Variants of a helical minibinder against a C-type lysozyme inhibitor domain

The surface covered by the binder was a set of strands and their adjoining loops, carrying a mixture of charged, polar and hydrophobic side chains. It belonged to a C-type lysozyme inhibitor domain-containing protein from Pseudomonadota.

Target sequence: MKKLALAAALLALAACASPTTPGGPRADWRCDGGAAFSMRLTSEGNAEVFAAGQIYHLPGVQAGSGTRYTNGSVEYWEHGDEAMLNGARGGPYTNCRRG

Starting minibinder, 67 residues: SPEAGGRAATVRESKENIERYRRQGLLSPEDAERFARELDEVKRRGDPSWWSKAADIMERAQRRAAA

Modelled complex:
């Protein structure tokens, strides 16, 4: 199993369509007011965010702290057990914690 | 509960997007109906991972619509 996990980490095998690992696992975020969204990394290293029925594909950007992804209009930022999601439908997404 | 309210709202909004894809000709009526049924199951079951399941459904729908 550990060797299979290493093989899954070799995402360069994207030409193989049968694996169930197109990217990383989804991180679920719960926010105030019952708002929620999920995020996962795609095989290209972008963030795929699902919020309020909409999927957003957000390129990664350099950040001094945490991990930041944005397409210029929608922004996802994560640091430890906290996250922000700005610009997406269904907001505000405030005080978001891993679910 | 706030979680149940958020789940219902998310499913409703997802189904609105599915219908928009269908009206735009991006999804067949059959695919749109299938995705809508999957979303209704997410709302009815209320699994702890409902948002991830809804996200997976919508990822597949958007991928199908883009094909």
């Amino acid at each position: 199993m550990k060797k299979l996990a290493l093989a899954a980490a070799l995402l360069a095998l994207a030409a193989c369509a049968s694996p169930t690992t197109p990217g990383g696992p989804r991180a679920d975020w719960r926010c105030d007011g019952g708002a929620a969204f999920s995020m996962r990394l795609t095989s290209e290293g972008n963030a795929e965010v699902f919020a309020a029925g909409q999927i957003y594909h957000l390129p990664g950007v350099q950040a001094g702290s945490g991990t930041r992804y944005t397409n210029g209009s929608v922004e996802y930022w994560e640091h430890g057990d906290e996250a922000m999601l700005n610009g997406a439908r269904g907001g505000p997404y405030t005080n978001c914690r891993r679910g | 509960s706030p979680e149940a309210g958020g789940r219902a709202a998310t499913v409703r909004e997802s189904k609105e997007n599915i219908e928009r894809y269908r009206r735009q000709g991006l999804l067949s009526p059959e695919d749109a109906e299938r995705f809508a049924r999957e979303l209704d199951e997410v709302k009815r079951r209320g699994d702890p991972s409902w948002w991830s399941k809804a996200a997976d459904i919508m990822e597949r729908a958007q991928r199908r619509a883009a094909a």

Every structure here, like every gain, loss or tie, was estimated by computation and not measured. Each mutant was made from, and compared with, the best design up to that point, called the baseline. Edits always refer to binder residues. The starting design had no reliably predicted position on the target.

The first mutant combined R20K in helix 1 with E59K in helix 3 and ranked lower than the start. One edit kept a positive charge and the other reversed a negative one. Neither design had a dependable pose, so contacts could not explain the loss, and both edits were dropped.

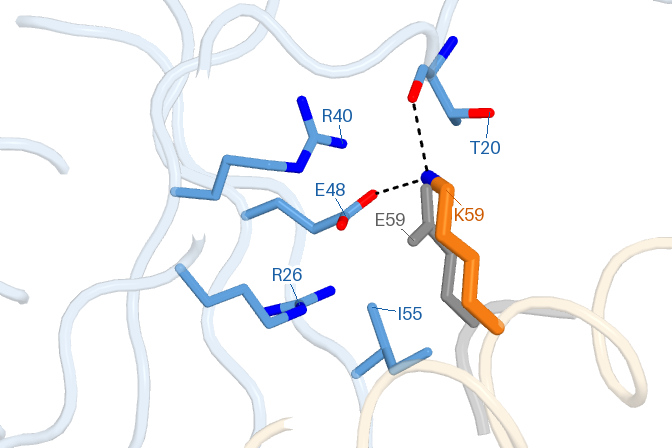
E59K near target R26, R40, E48 and I55, with the old side chain in gray, the new one in orange and target residues in blue. The close-ups each come from a single predicted structure, whose polar contacts are dashed; the text follows the consensus of the predictions, so the two can differ.

S14Q, in helix 1, came out behind in the prediction. It lengthened a small polar side chain, but the binder's placement remained uncertain and offered no explanation. Serine stayed.

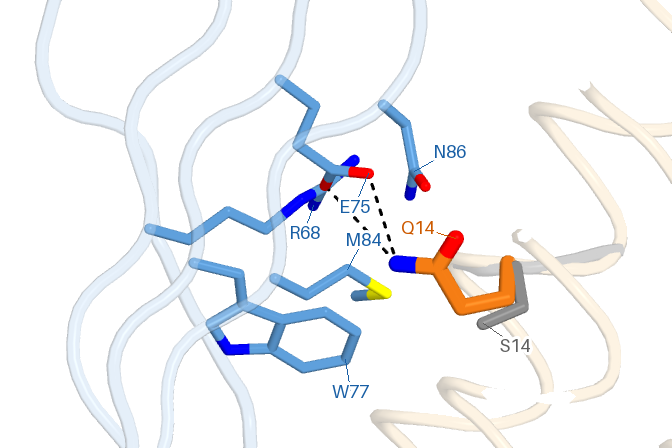
S14Q with target R68, E75, W77, M84 and N86, the old binder laid onto the new pose.

With E13D in helix 1, predicted binding was essentially unchanged. Shortening the acidic side chain by one carbon left the pose unresolved, and the start remained the baseline.

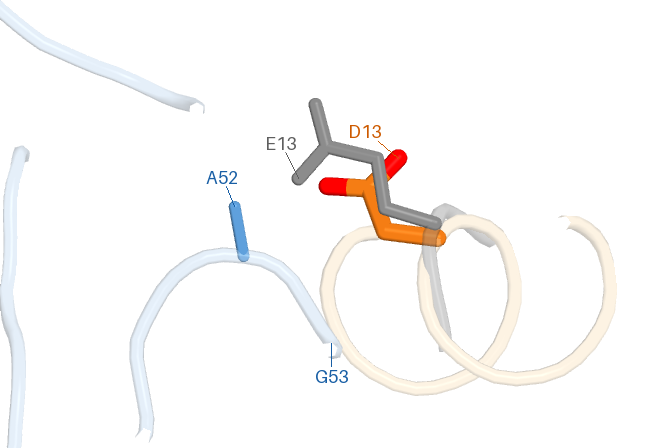
E13D with target A52 and G53.

R20V was inferior by the score and was discarded. A short, branched hydrophobic residue replaced a long cation. Valine is less favorable in helices than arginine, which may have mattered, but there were no trustworthy contacts to examine.

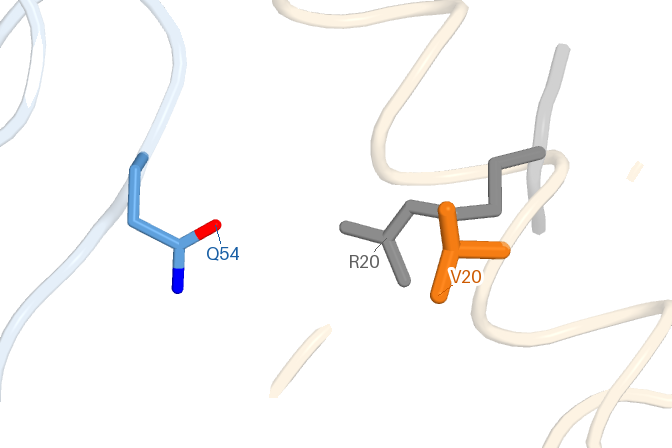
R20V with target Q54.

G6T, early in helix 1, ranked higher and became the baseline. The binder now took a defined position, with T6 hydrogen bonding to the backbone of target G34. Threonine supplies a hydroxyl and restricts the backbone more than glycine does, and either property could have helped seat the helix.

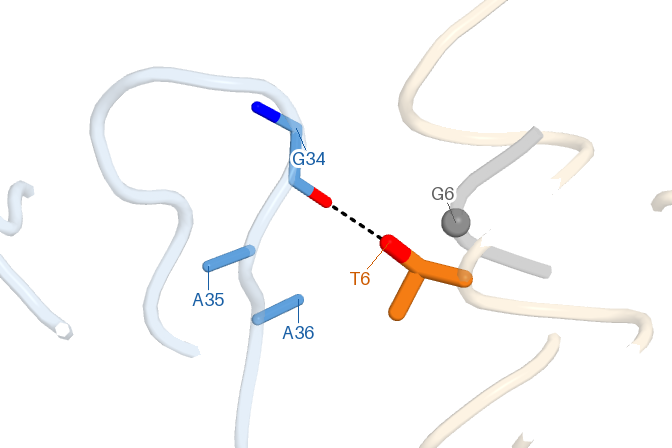
G6T with target G34, A35 and A36.

M58Y in helix 3 reduced predicted binding. Methionine had rested against target F50, whereas the tyrosine mutant could not be placed reliably. A flexible, nonpolar chain probably fitted that aromatic surface better than a rigid ring with a polar tip. Methionine was kept.

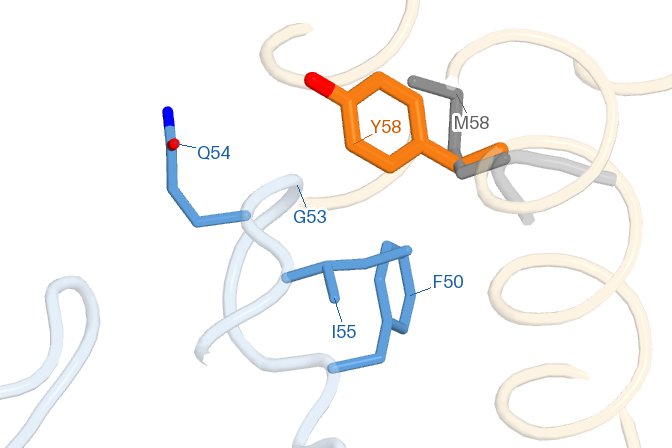
M58Y with target F50, G53, Q54 and I55.

N17L in helix 1 came out far behind in the prediction and was rejected. Asparagine had formed a hydrogen bond to the backbone of target G53, in a loop. The leucine side chain cannot make such a bond, a plausible reason why the pose became uncertain.

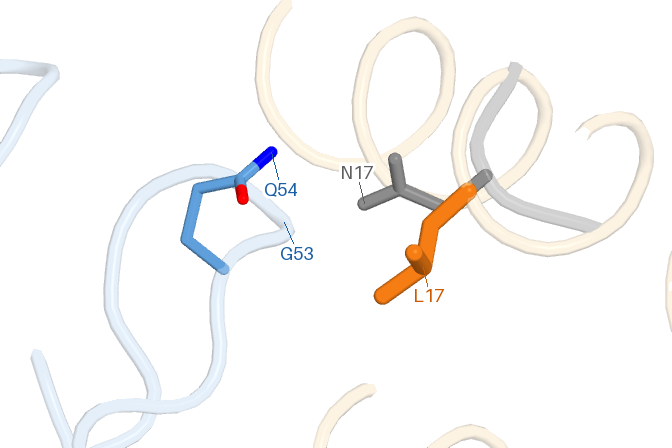
N17L with target G53 and Q54.

The pair N17Y and Q62Y ranked lower, leaving the baseline in place. Binder N17 had bonded to target G53, and Q62 in helix 3 had lain against target I55. With both amides exchanged for bulky rings, no clear pose emerged, and the cost could not be assigned to either edit.

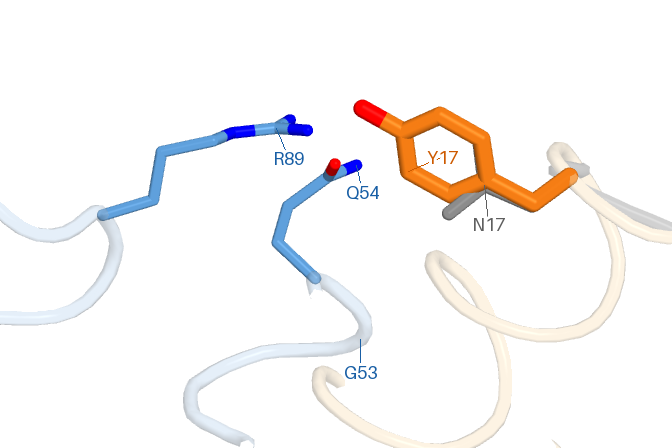
N17Y with target G53, Q54 and R89, the mutant laid onto the earlier design's pose.

N17W together with A55F was far superior by the score, and both edits were carried forward. In helix 3, alanine had touched target R26 and F50, and the larger phenylalanine also reached E48 and I55. Binder W17 exchanged the hydrogen bond to the backbone of target G53 for one to the backbone of A52, and lay against target G53, Q54 and R89.

The binder also shifted. Its Y21 gained a hydrogen bond to target Q54 and its W51 met target F50, while its T6, T10 and E13 lost their respective contacts with target G34, A52 and R89. Fuller coverage of the hydrophobic patch at target F50 and I55 was a plausible source of the gain, although this mutant could not separate the edits.

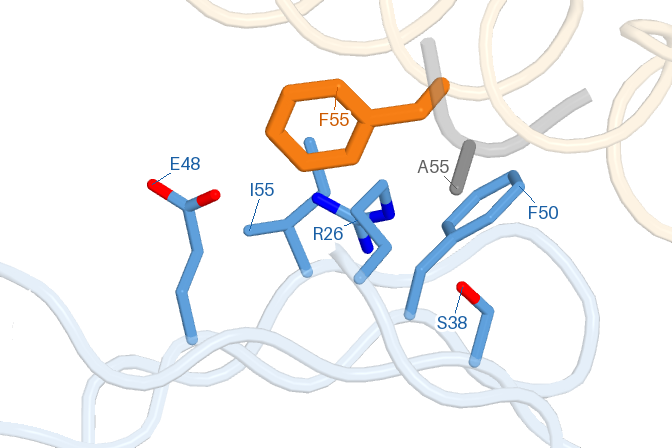
A55F with target R26, S38, E48, F50 and I55.

With E3Y and T6V, both in helix 1, predicted binding was greatly reduced. Target R30 had held a salt bridge with binder E3 and a hydrogen bond with binder T6. Removing both the charge and the hydroxyl probably loosened this end of the helix, and the pose was no longer dependable. Neither edit was kept.

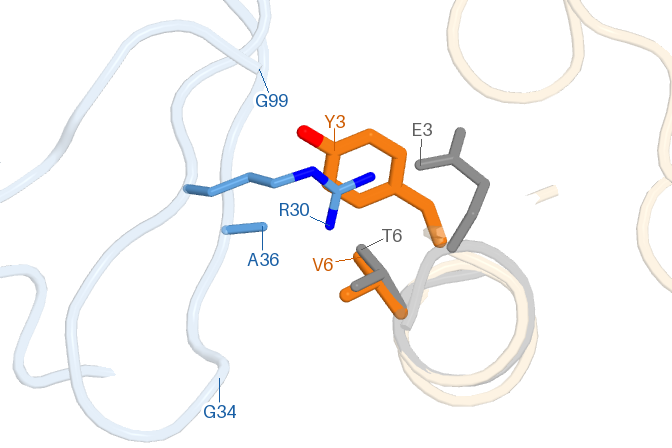
E3Y and T6V with target R30, G34, A36 and G99, the mutant laid onto the earlier design's pose.

W51G in helix 3 came out ahead in the prediction and became the baseline. Tryptophan had covered target D28, A36, F37, S38 and F50, whereas glycine only grazed D28, S38 and F50. The binder moved, so that its T6 regained the backbone of target G34, its T10 returned to target A52 and its E3 settled against target R30. Binder W17 lost its hold on target A52, G53 and R89. The large ring at position 51 may have propped the binder in a less favorable position despite its extensive contacts.

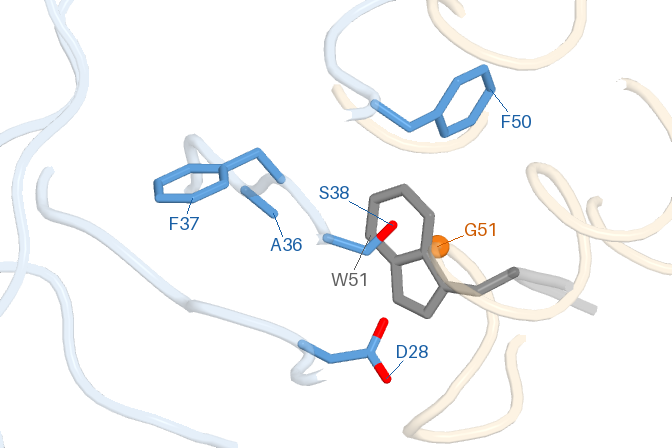
W51G with target D28, A36, F37, S38 and F50.

The reversion W17N ranked higher and was carried forward. Tryptophan had by now been leaning on and hydrogen bonding to target Q54, and asparagine restored the bond to the backbone of target G53. The small amide apparently suited this loop better in the current pose. That pointed to A55F as the useful half of the earlier pair, though tryptophan might have helped while binder W51 was present.

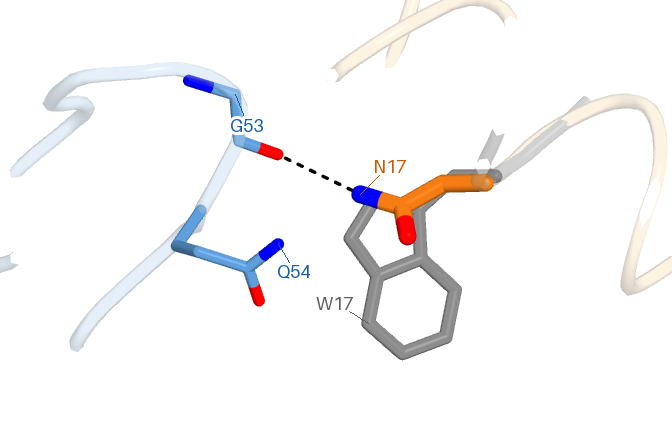
W17N with target G53 and Q54.

S14W with S52W was far inferior by the score and was set aside. Binder S14 had only brushed target F50 and G53. Binder S52, in helix 3, had sat against target R26 and bonded to target D28 through both backbone and side chain. The mutant had no reliable pose. Crowding at the closely engaged position 52 seemed likely, but neither edit was tested alone.

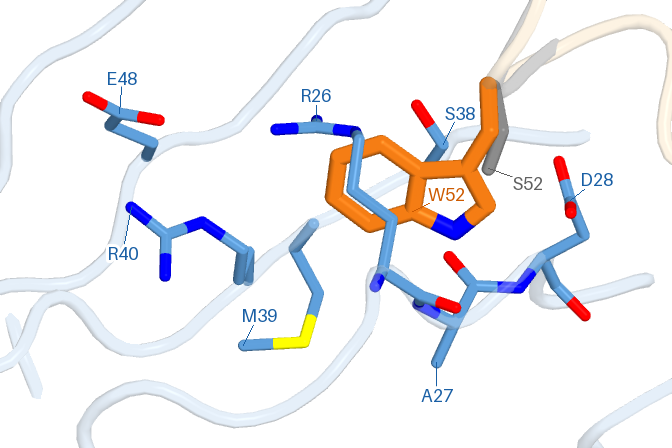
S52W with target R26, D28, S38 and R40, the mutant laid onto the earlier design's pose.

I18V in helix 1 ranked about level with the baseline. Neither side chain made lasting contact with the target, consistent with the loss of a carbon mattering little. Isoleucine was retained.

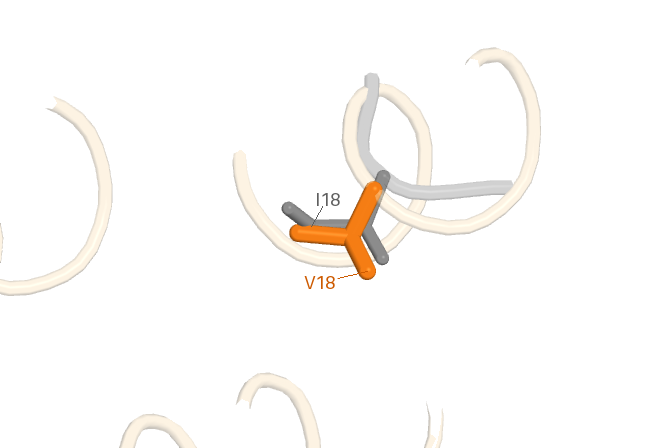
I18V, with no target residue close enough to be drawn.

T10Q and S52D together came out far behind in the prediction, and both were dropped. Binder T10, in helix 1, had nestled against target F50 and A52, and binder S52 had bonded to target D28. The mutant's placement was uncertain. Glutamine may have been too long for its site, or aspartate may have been repelled by target D28.

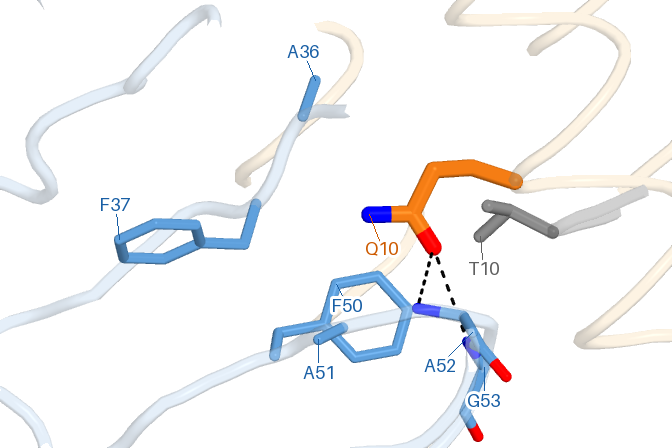
T10Q with target A36, F37, F50 and A52.

E59R greatly reduced predicted binding. Glutamate had been close to the like-charged target E48, and arginine turned that apparent conflict into a salt bridge, so these contacts did not explain the result. Repulsion from target R26 and R40 on the same face was one possibility, compatible with the earlier loss for the mutant containing E59K. Glutamate stayed.

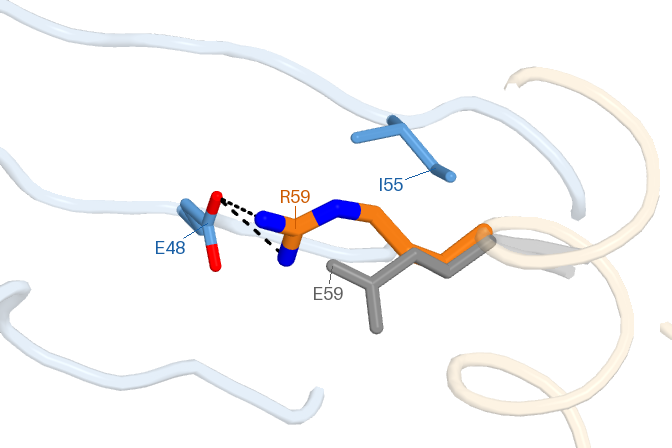
E59R with target E48 and I55.

For S49D with F55W, predicted binding was about unchanged, and the baseline stood. Position 49, in the loop before helix 3, only skimmed target D28 with either side chain. Tryptophan kept the phenylalanine's contacts and added target S38, M39 and R40, while binder E59 gained salt bridges with target R26 and R40. The broader contact brought no net advantage.

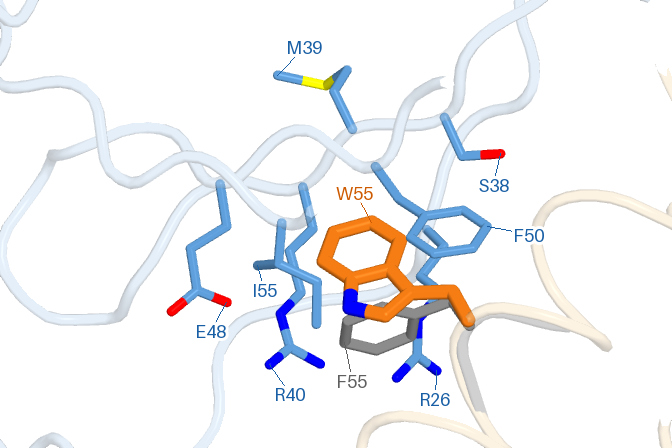
F55W with target R26, S38, M39, R40, E48, F50 and I55, the old binder laid onto the new pose.

G5R with P48Y was superior by the score and became the baseline. Position 5 in helix 1 had no persistent target contact before or after. At loop position 48, tyrosine kept the backbone hydrogen bond to target R30 and added packing against R30 and target G99. Binder F55 also spread onto target S38, M39 and R40. Aromatic rings pack well against arginine, making P48Y the likelier contributor, although G5R could have stabilized the helix.

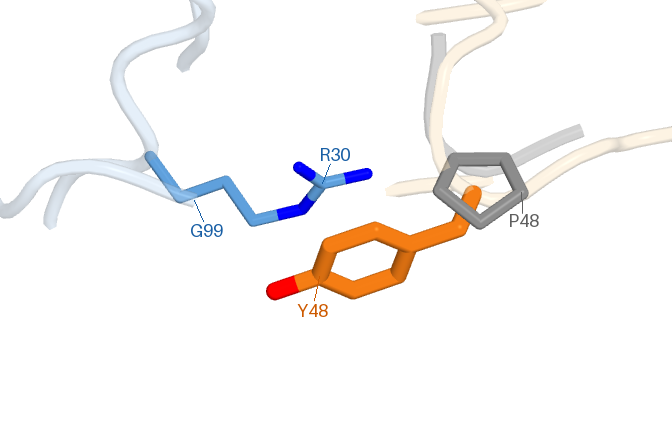
P48Y with target R30 and G99.

E3L ranked far lower and was not kept. Leucine still touched target R30 but could not form the glutamate's salt bridge, and binder Y48 lost its contacts with target R30 and G99. The charge pair may therefore have held the arginine where the binder's loop could also engage it.

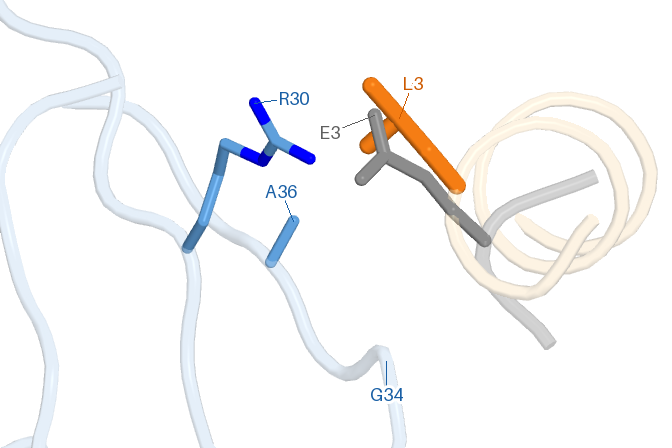
E3L with target R30, G34 and A36.

The best design overall carried G5R, G6T, P48Y, W51G and A55F, with asparagine restored at position 17. It ranked far higher than the start and had a confidently predicted interface.

Final sequence: SPEARTRAATVRESKENIERYRRQGLLSPEDAERFARELDEVKRRGDYSWGSKAFDIMERAQRRAAA

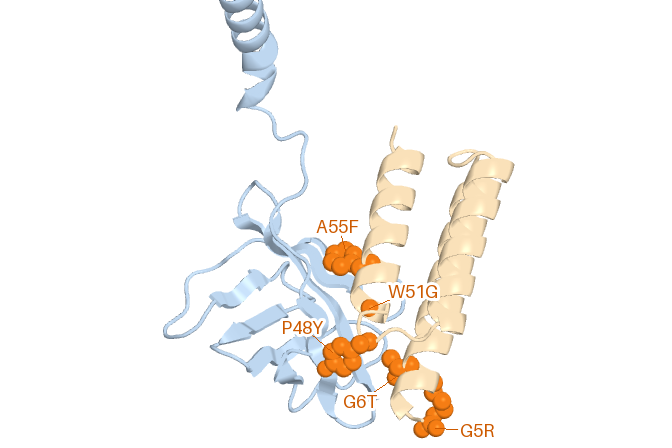
The whole final complex, with the target in pale blue, the binder in pale orange and side chains that differ from the start as orange spheres.

The predictions favored a binder that covered target F50 and I55, with an aromatic ring at binder position 55, flexible methionine at 58, compact residues at 10 and 54, and glutamine at 62. Beside that patch they favored small side chains: binder G51 bonded through its backbone to target S38, and binder S52 engaged target D28 and S38. Along helix 1, short polar side chains suited the exposed target backbone, with binder T6 at target G34 and binder N17 at target G53.

Acidic binder residues met the target's arginines in the final model. E3 paired with target R30, beside the ring of binder Y48, while E13 paired with target R89, D56 with target R26, and E59 with target R26 and R40. Single edits supported the acids at 3 and 59 most directly.

The predictions disfavored leucine at binder positions 3 and 17, tryptophan at 51, tyrosine at 58 and a positive charge at 59, even one that formed a salt bridge. On the weaker evidence of paired edits, they also favored keeping bulky or acidic side chains away from position 52.